Researcher: The target is a Gfo/Idh/MocA family protein from Alphaproteobacteria, possibly a single domain of it.

Target sequence: MTTWGLIGASTIAAEHMIGAFRSNGGQITSVLSADAERAERYAEAHGITRGMTSLEEMLADPGLDAVYISTTNEKHFAQAMAAIAAGKHVLCEKPLATTIGDA

Starting nanobody: QVQLVESGGGLVQAGDSLTLSCAASGRTSSIHYMGWFRQHPGKEREFVASIEVSDGKLYYADSVKGRFTISRDDVKNMVYLQMNSLKPEDTAVYYCAAITMLPLGPGSLLEAYWGQGTQVTVSS

Predicted complex (target, then binder):
């Protein structure tokens, strides 16, 4: 059973992935947001054990196997590198094809 | 596999400039991010700057904004860090880093590669 943490409390893409992880026998124990209230509300809404604001604290959990990164901001590279350095598997949201590039 | 080799470190005085270089080789076509981290004595590595290969978007840590500039030469697979107005607190081992991105189902698998590090020492 794979234990996941979510980096980014995104609504549409992360909600799809939450279902996919659980369907494959995974569990989701944490979600990270810079806003503590957002992290806690998101965790409650999706049955996630913890909302968190500290990436370091999330990655320090030896029971965490993998993270899914759904952020699209300047933190993405640093978050991915930190997770990999902590020995976690990292999956990120695929870049959306631009509507122009899909033509 | 990707290999990263840094160069350009050294001893400089406060207020000086220094340029670090990083050469990438191997499976460079899968690189999605390249950038720099640094490690102060007794501390964990911290983010400095990065460039997203697909669109050239640049990212900087707040502590270096306005003083450091990252750039990339796509033809040579080189990444540079121009460090201006150096301060003693910039003293660290600087590491080149790359993230490769490979499609995996609904997402992409990321893998990280590090260079060996290059020492930058800024004396007062």
């Amino acid at each position: 059973m794979t234990t996941w943490g979510l980096i980014g409390a995104s609504t549409i893409a992360a909600e799809h992935m939450i279902g996919a992880f659980r369907s494959n026998g995974g569990q989701i124990t944490s979600v990270l947001s810079a806003d503590a209230e957002r992290a806690e509300r998101y965790a409650e809404a999706h049955g996630i054990t913890r909302g968190m604001t500290s990436l370091e604290e999330m990655l320090a959990d030896p029971g965490l196997d993998a993270v899914y990164i759904s952020t699209t901001n300047e933190k993405h590279f640093a978050q991915a590198m930190a997770a990999i350095a902590a020995g976690k598997h990292v999956l990120c949201e695929k870049p959306l094809a631009t509507t122009i590039g899909d033509a | 596999q990707v290999q990263l080799v840094e160069s350009g470190g050294g001893l400089v005085q406060a207020g000086d400039s220094l340029t670090l270089s990083c050469a990438a080789s191997g499976r460079t076509s899968s690189i999605h991010y390249m950038g720099w981290f640094r490690q102060h004595p007794g501390k964990e590595r911290e983010f400095v700057a990065s460039i997203e290969v697909s669109d050239g978007k640049l990212y900087y840590a707040d502590s270096v904004k306005g003083r450091f500039t990252i750039s990339r030469d796509d033809v040579k697979n080189m990444v540079y860090l121009q460090m201006n107005s150096l301060k003693p607190e910039d003293t660290a081992v600087y590491y080149c880093a790359a993230i490769t991105m490979l499609p995996l189902g609904p997402g992409s698998l990321l893998e990280a590669y590090w260079g060996q590090g290059t020492q930058v020492t800024v004396s007062s």

All structures and binding effects here are predicted, not measured.

Numbering the nanobody sequentially, what happens with Gly35 to Tyr in CDR1, plus Met101 to Phe and Pro106 to Asp in CDR3?

Modeller: The mutant is predicted to bind more weakly. Neither it nor the starting design has a reliable placement on the target, so contacts offer no explanation.

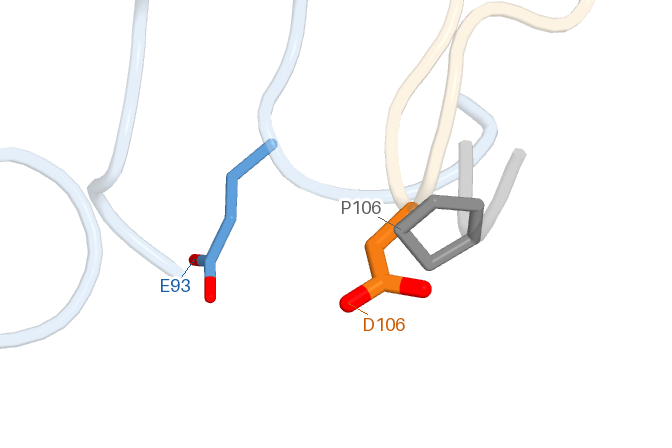
Pro106 to Asp near target Glu93, with the old binder overlaid on the new pose (old side chain gray, new orange, target blue). In every panel, a dashed line is a polar contact in that particular model; only those that persist from model to model count as bonds in the text.

Researcher: What about Lys57 to Ser in CDR2 with Ser108 to Ala in CDR3?

Modeller: The pair is predicted to be about neutral. The binding position remains uncertain, and we keep the starting design.

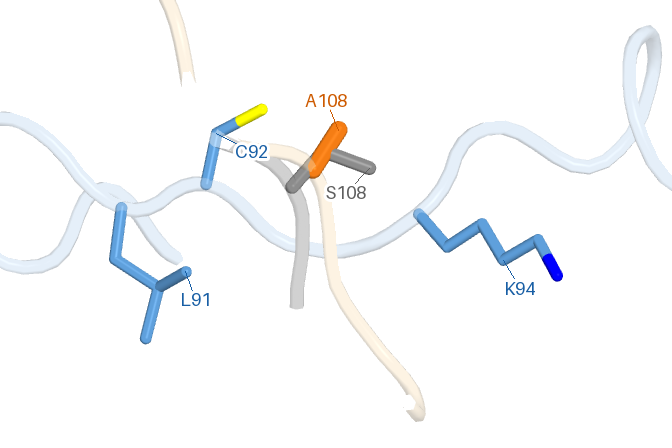
Ser108 to Ala with target Leu91, Cys92 and Lys94.

Researcher: And Tyr33 to Asp in CDR1 with Leu109 to Phe in CDR3?

Modeller: These swaps are predicted to improve binding, and the mutant becomes the current lead. A credible pose emerges, with Asp33 against the target's helical Phe77 and Phe109 against His89 on a target strand. The shorter Asp may leave room for Phe77, but neither swap can be credited separately.

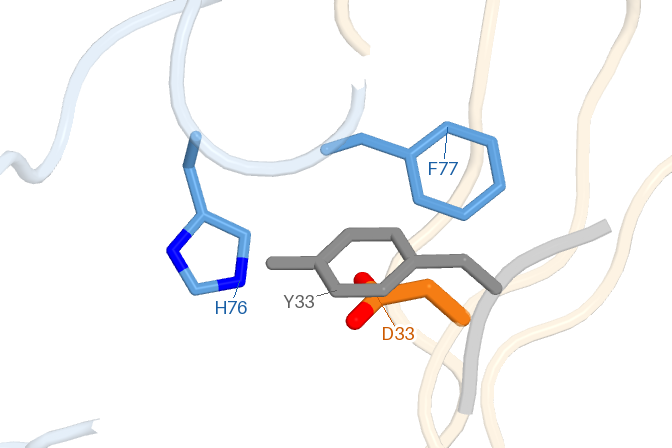
Tyr33 to Asp with target His76 and Phe77.

Researcher: What do Phe109 to Ile and Leu110 to Arg do?

Modeller: Predicted affinity is lower than the current lead's, and the pose becomes unreliable. Phe109 meets target His89, while Leu110 forms a backbone hydrogen bond with target Val90 and rests against Val90 and Cys92. Charged Arg probably suits that nonpolar patch poorly, although Ile109 may contribute.

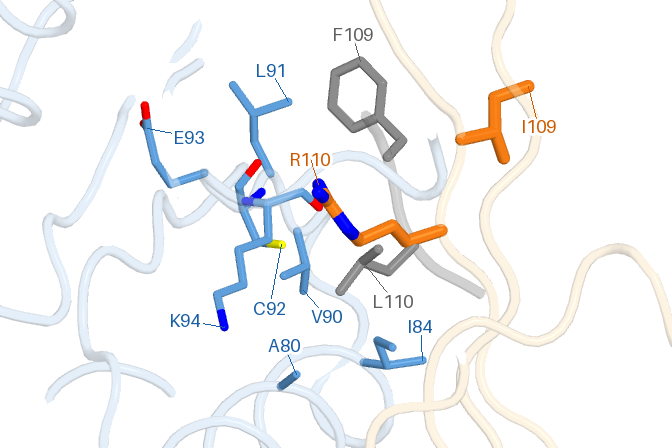
Phe109 to Ile and Leu110 to Arg, overlaid on the earlier pose near target Val90, Leu91 and Cys92.

Researcher: How about Asp33 to Pro with Gly107 to Gln in CDR3?

Modeller: That is predicted to impair binding. In the current lead, Asp33 touches target Phe77 and Gly107 grazes target Leu91 and Cys92; the mutant has no dependable placement. Proline may constrain CDR1, or polar Gln may fit its greasy surroundings badly.

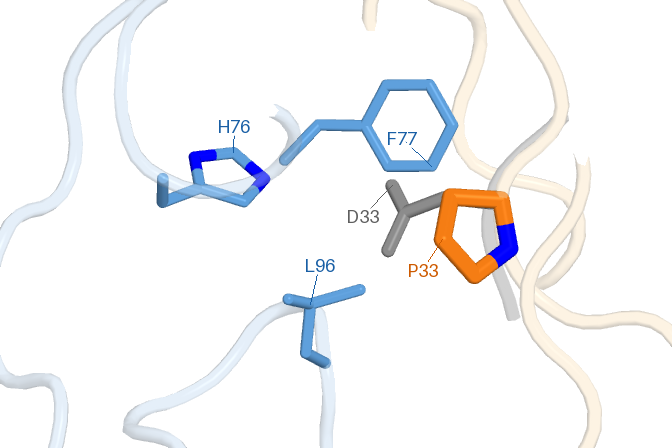
Asp33 to Pro with target His76 and Phe77.

Researcher: And Ile31 to Thr in CDR1 with Leu110 to Lys?

Modeller: This mutant is predicted to bind much more weakly and cannot be placed reliably. Ile31 has no consistent target contact to lose, so suspicion falls on putting a charge where Leu110 meets target Val90 and Cys92, though that swap is not isolated.

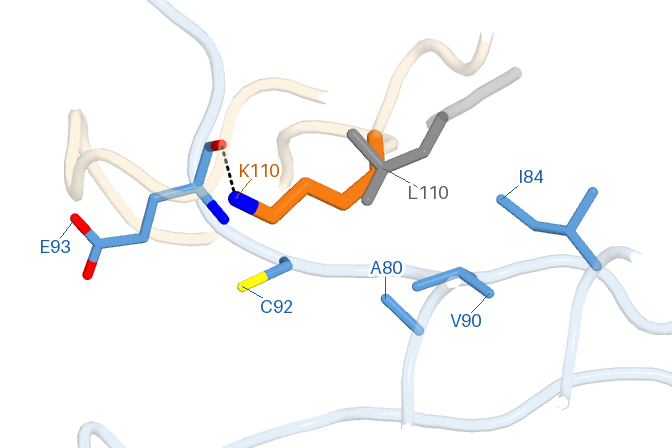
Leu110 to Lys with target Val90 and Cys92.

Researcher: What about Met101 to Arg with Gly107 to Leu?

Modeller: Predicted affinity is higher, making this the current lead. Met101 lay against target Lys94 and Pro95; Arg101 contacts Cys92 and Pro95 and hydrogen-bonds to the Glu93 backbone. Leu107 reaches target Met17, Tyr68 and Leu91, plausibly covering a hydrophobic patch that glycine cannot.

Binder Ile99 also gains contact with target Ala80, while binder Pro106 and Ser108 form backbone hydrogen bonds with target Lys94 and Cys92, respectively. CDR3 appears to run alongside the target strand, as in a sheet.

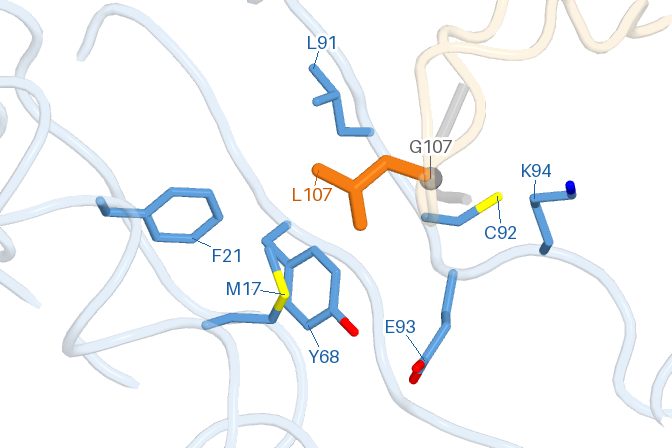
Gly107 to Leu with target Met17, Phe21, Tyr68 and Leu91.

Researcher: What follows from Ile99 to Leu, Leu107 to Gly and Leu110 to Lys, all in CDR3?

Modeller: The combination is predicted to be deleterious. Leu99 keeps target Phe77, Ala80 and Met81, and Lys110 retains leucine's contacts, so a charge there need not abolish the pose. Gly107, however, loses target Met17 and Tyr68 and only brushes Leu91 and Glu93. Binder Pro106 also loses its bond to target Lys94. Uncovering the hydrophobic patch is a likely cost.

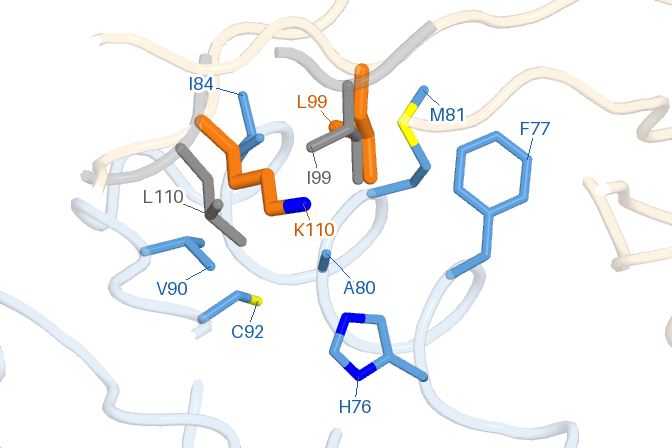
Ile99 to Leu and Leu110 to Lys with target Phe77, Ala80, Met81, Val90 and Cys92.

Researcher: And Ser50 to Ala in CDR2, Arg101 to Glu and Phe109 to Asp?

Modeller: By the score, this is inferior to the current lead. Ala50 still touches target Phe77, and Asp109 keeps target His89 and Leu91, adding a hydrogen bond to His89. Glu101 loses all of arginine's steady contacts, perhaps because it is shorter and cannot donate a hydrogen bond to the target backbone.

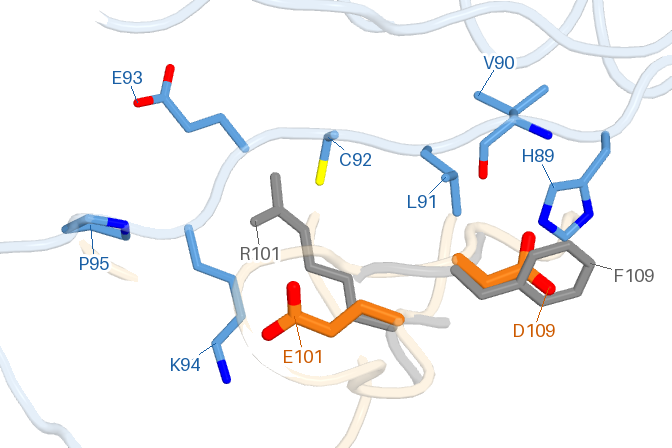
Arg101 to Glu and Phe109 to Asp along target His89 through Pro95.

Researcher: How do Ile99 to Phe, Arg101 to Lys and Pro106 to Gly fare?

Modeller: They are predicted to impair binding. Gly106 preserves the backbone bond to target Lys94, but Lys101 has no lasting contact, and Phe99 trades target Phe77 and Ala80 for Ile84 while keeping Met81. The pose shifts, pulling binder Asp33 and Phe37 off target Phe77 and bringing binder Tyr59 onto it. The ring at 99 may be too bulky.

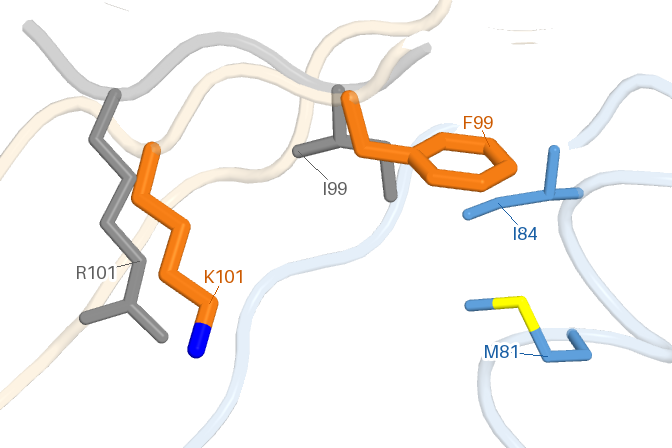
Ile99 to Phe and Arg101 to Lys near target Met81 and Ile84, with the old binder overlaid on the new pose.

Researcher: What about Asp33 to Trp, Gly35 to Tyr and Ser108 to Gly?

Modeller: Predicted affinity is far lower, and no trustworthy pose remains. In the current lead, Asp33 and Gly35 both border target Phe77, so large rings could crowd it. Glycine at 108 might also loosen the backbone that bonds to target Cys92.

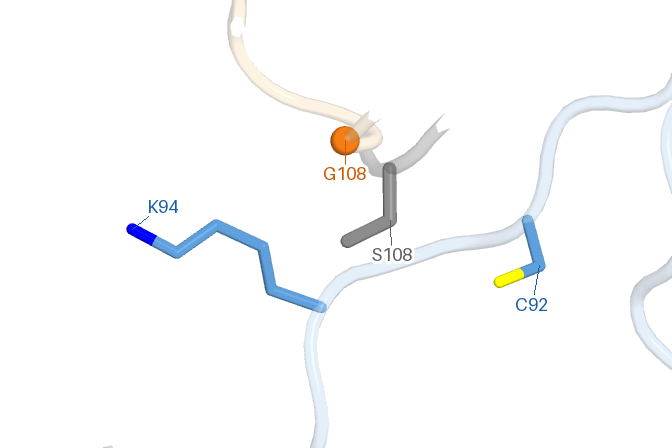
Ser108 to Gly, overlaid on the earlier pose beside target Cys92 and Lys94.

Researcher: And Phe109 to Leu with Glu111 to Ser in CDR3?

Modeller: This mutant is predicted to bind more tightly and becomes the current lead. The restored Leu109 keeps target Leu91 but gives up His89, and Ser111 only skims target Ile84, as Glu did. The contacts don't explain the gain, but Phe109 is evidently dispensable here.

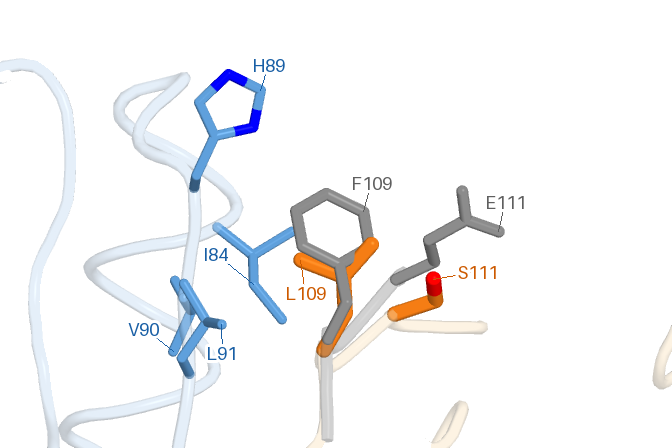
Phe109 to Leu and Glu111 to Ser with target Ile84, His89 and Leu91.

Researcher: What happens with Ile51 to Phe in CDR2 and Gly105 to Tyr in CDR3?

Modeller: The pair is predicted to be deleterious. Position 51 has no consistent target contact either way, and Tyr105 merely grazes target Lys94, like glycine. The cause is unclear; the added bulk may strain the binder itself.

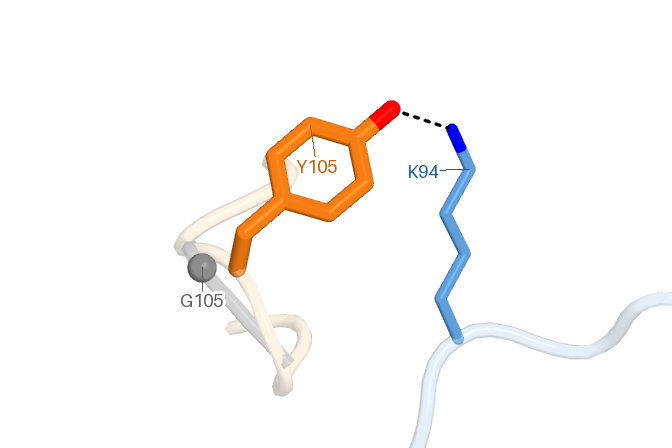
Gly105 to Tyr beside target Lys94.

Researcher: How about Tyr59 to Thr in CDR2, Ile99 to Leu and Arg101 to Tyr?

Modeller: The mutant is superior by the score and takes over as the current lead. Tyr59 hydrogen-bonded to the target's Thr72 backbone and contacted Asn73 and Glu74; Thr59 just brushes Glu74. Leu99 keeps target Phe77, Ala80 and Met81. Tyr101 retains Pro95, a good partner for an aromatic ring, but loses arginine's other contacts.

Meanwhile, binder His32 reaches target Thr71 and binder Asp33 reaches target His76. A better seated CDR1 may outweigh the losses.

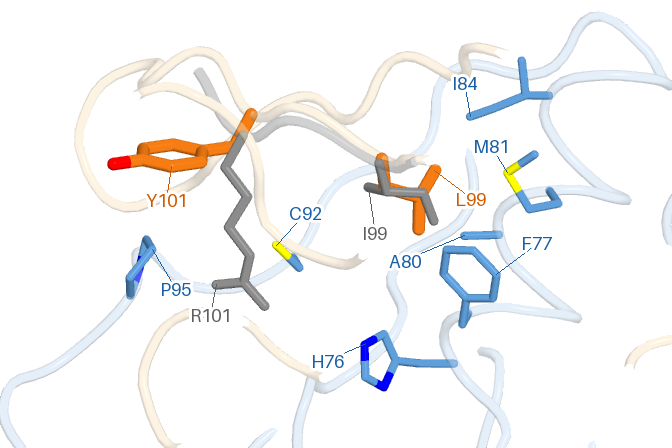
Ile99 to Leu and Arg101 to Tyr with target Phe77, Ala80, Met81 and Pro95.

Researcher: And Asp33 to Thr with Ser108 to His?

Modeller: Predicted affinity is lower. Thr33 keeps target Phe77 but loses aspartate's hydrogen bond and contact with His76. His108 retains the backbone bond to target Cys92 and adds contacts with Lys94 and Pro95, possibly displacing binder Tyr101, which leaves Pro95. Binder His32 also leaves target Thr71.

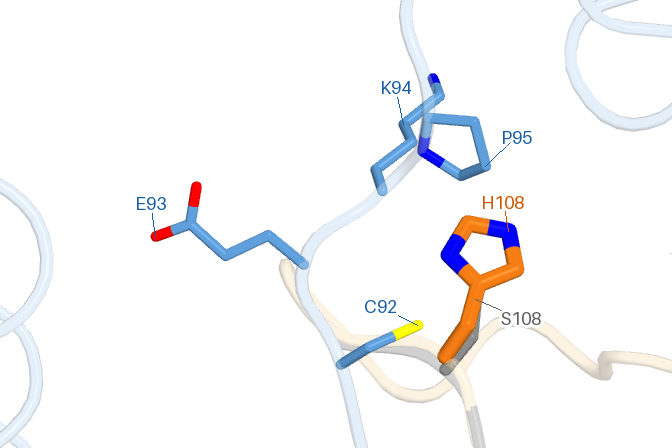
Ser108 to His with target Cys92, Lys94 and Pro95.

Researcher: What about Lys57 to Met with Tyr101 to Leu?

Modeller: These are predicted to impair binding. Met57, like Lys, only skirts the target loop around Thr72 and Glu74, and Leu101 still meets target Pro95. Yet binder His32 loses target Thr71 and Asp33 loses target His76, suggesting an indirect effect on how CDR1 sits.

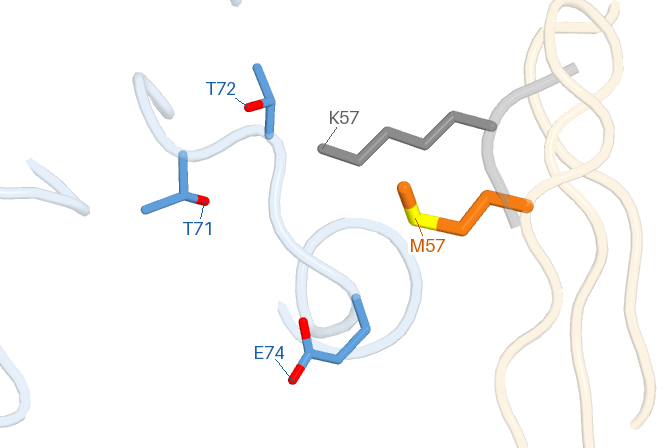
Lys57 to Met with target Thr71, Thr72 and Glu74.

Researcher: And Thr59 to Tyr with Leu99 to Ile?

Modeller: This reversal is predicted to bind more weakly. Tyr59 regains target Asn73 and Glu74, while Ile99 keeps Phe77 and Met81 but loses Ala80. Binder Tyr101 gains target Cys92 and a hydrogen bond to His76, but binder His32 and Asp33 lose their hold on Thr71 and His76. Thr59, Leu99 or both therefore seem to help alongside Tyr101.

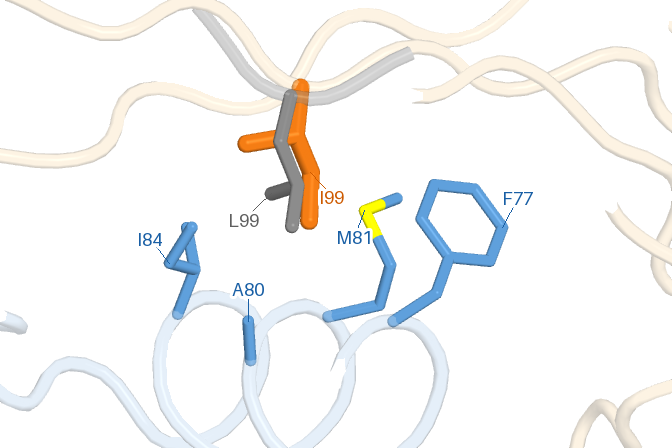
Leu99 to Ile with target Phe77, Ala80 and Met81.

Researcher: Which design is best overall?

Modeller: The current lead, carrying Asp33, Thr59, Leu99, Tyr101, Leu107 and Ser111. It is predicted to bind far more tightly than the start, with a confidently modelled interface.

Its sequence: QVQLVESGGGLVQAGDSLTLSCAASGRTSSIHDMGWFRQHPGKEREFVASIEVSDGKLTYADSVKGRFTISRDDVKNMVYLQMNSLKPEDTAVYYCAALTYLPLGPLSLLSAYWGQGTQVTVSS

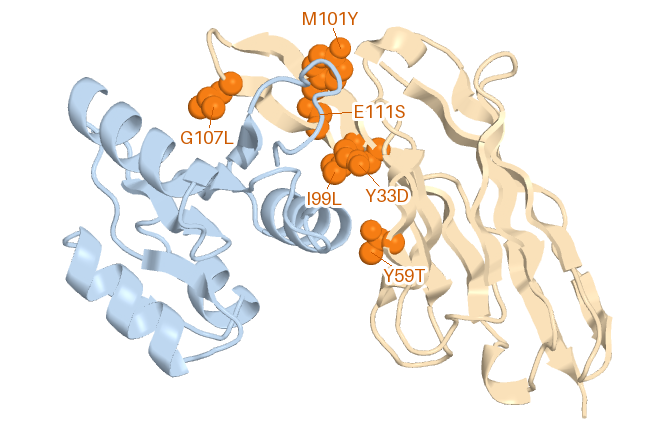
The whole final complex, with the target pale blue, the binder pale orange and side chains that differ from the start as orange spheres.

Researcher: What does this target want from a binder?

Modeller: The predictions favor a CDR3 whose backbone pairs with the target strand, binder Ser108 with Cys92 and Leu110 with Val90. Nonpolar side chains flank that pairing: Leu107 covers target Met17, Phe21, Tyr68 and Leu91, Leu109 meets Leu91, and Leu110 covers Val90 and Cys92.

They also favor hydrophobic cover for the target helix bearing Phe77 and Met81, supplied by binder Leu99 and framework Phe37, Phe47 and Trp114. At the edge, they favor a short hydrogen-bond acceptor like Asp33 facing target His76, and Tyr101 against target Pro95, with Thr59 as part of that combination.

They argue against charge at binder position 110, glycine or Gln at 107, and large rings at 33, 35 or 99. Because every mutant combines swaps, these individual preferences remain inferences.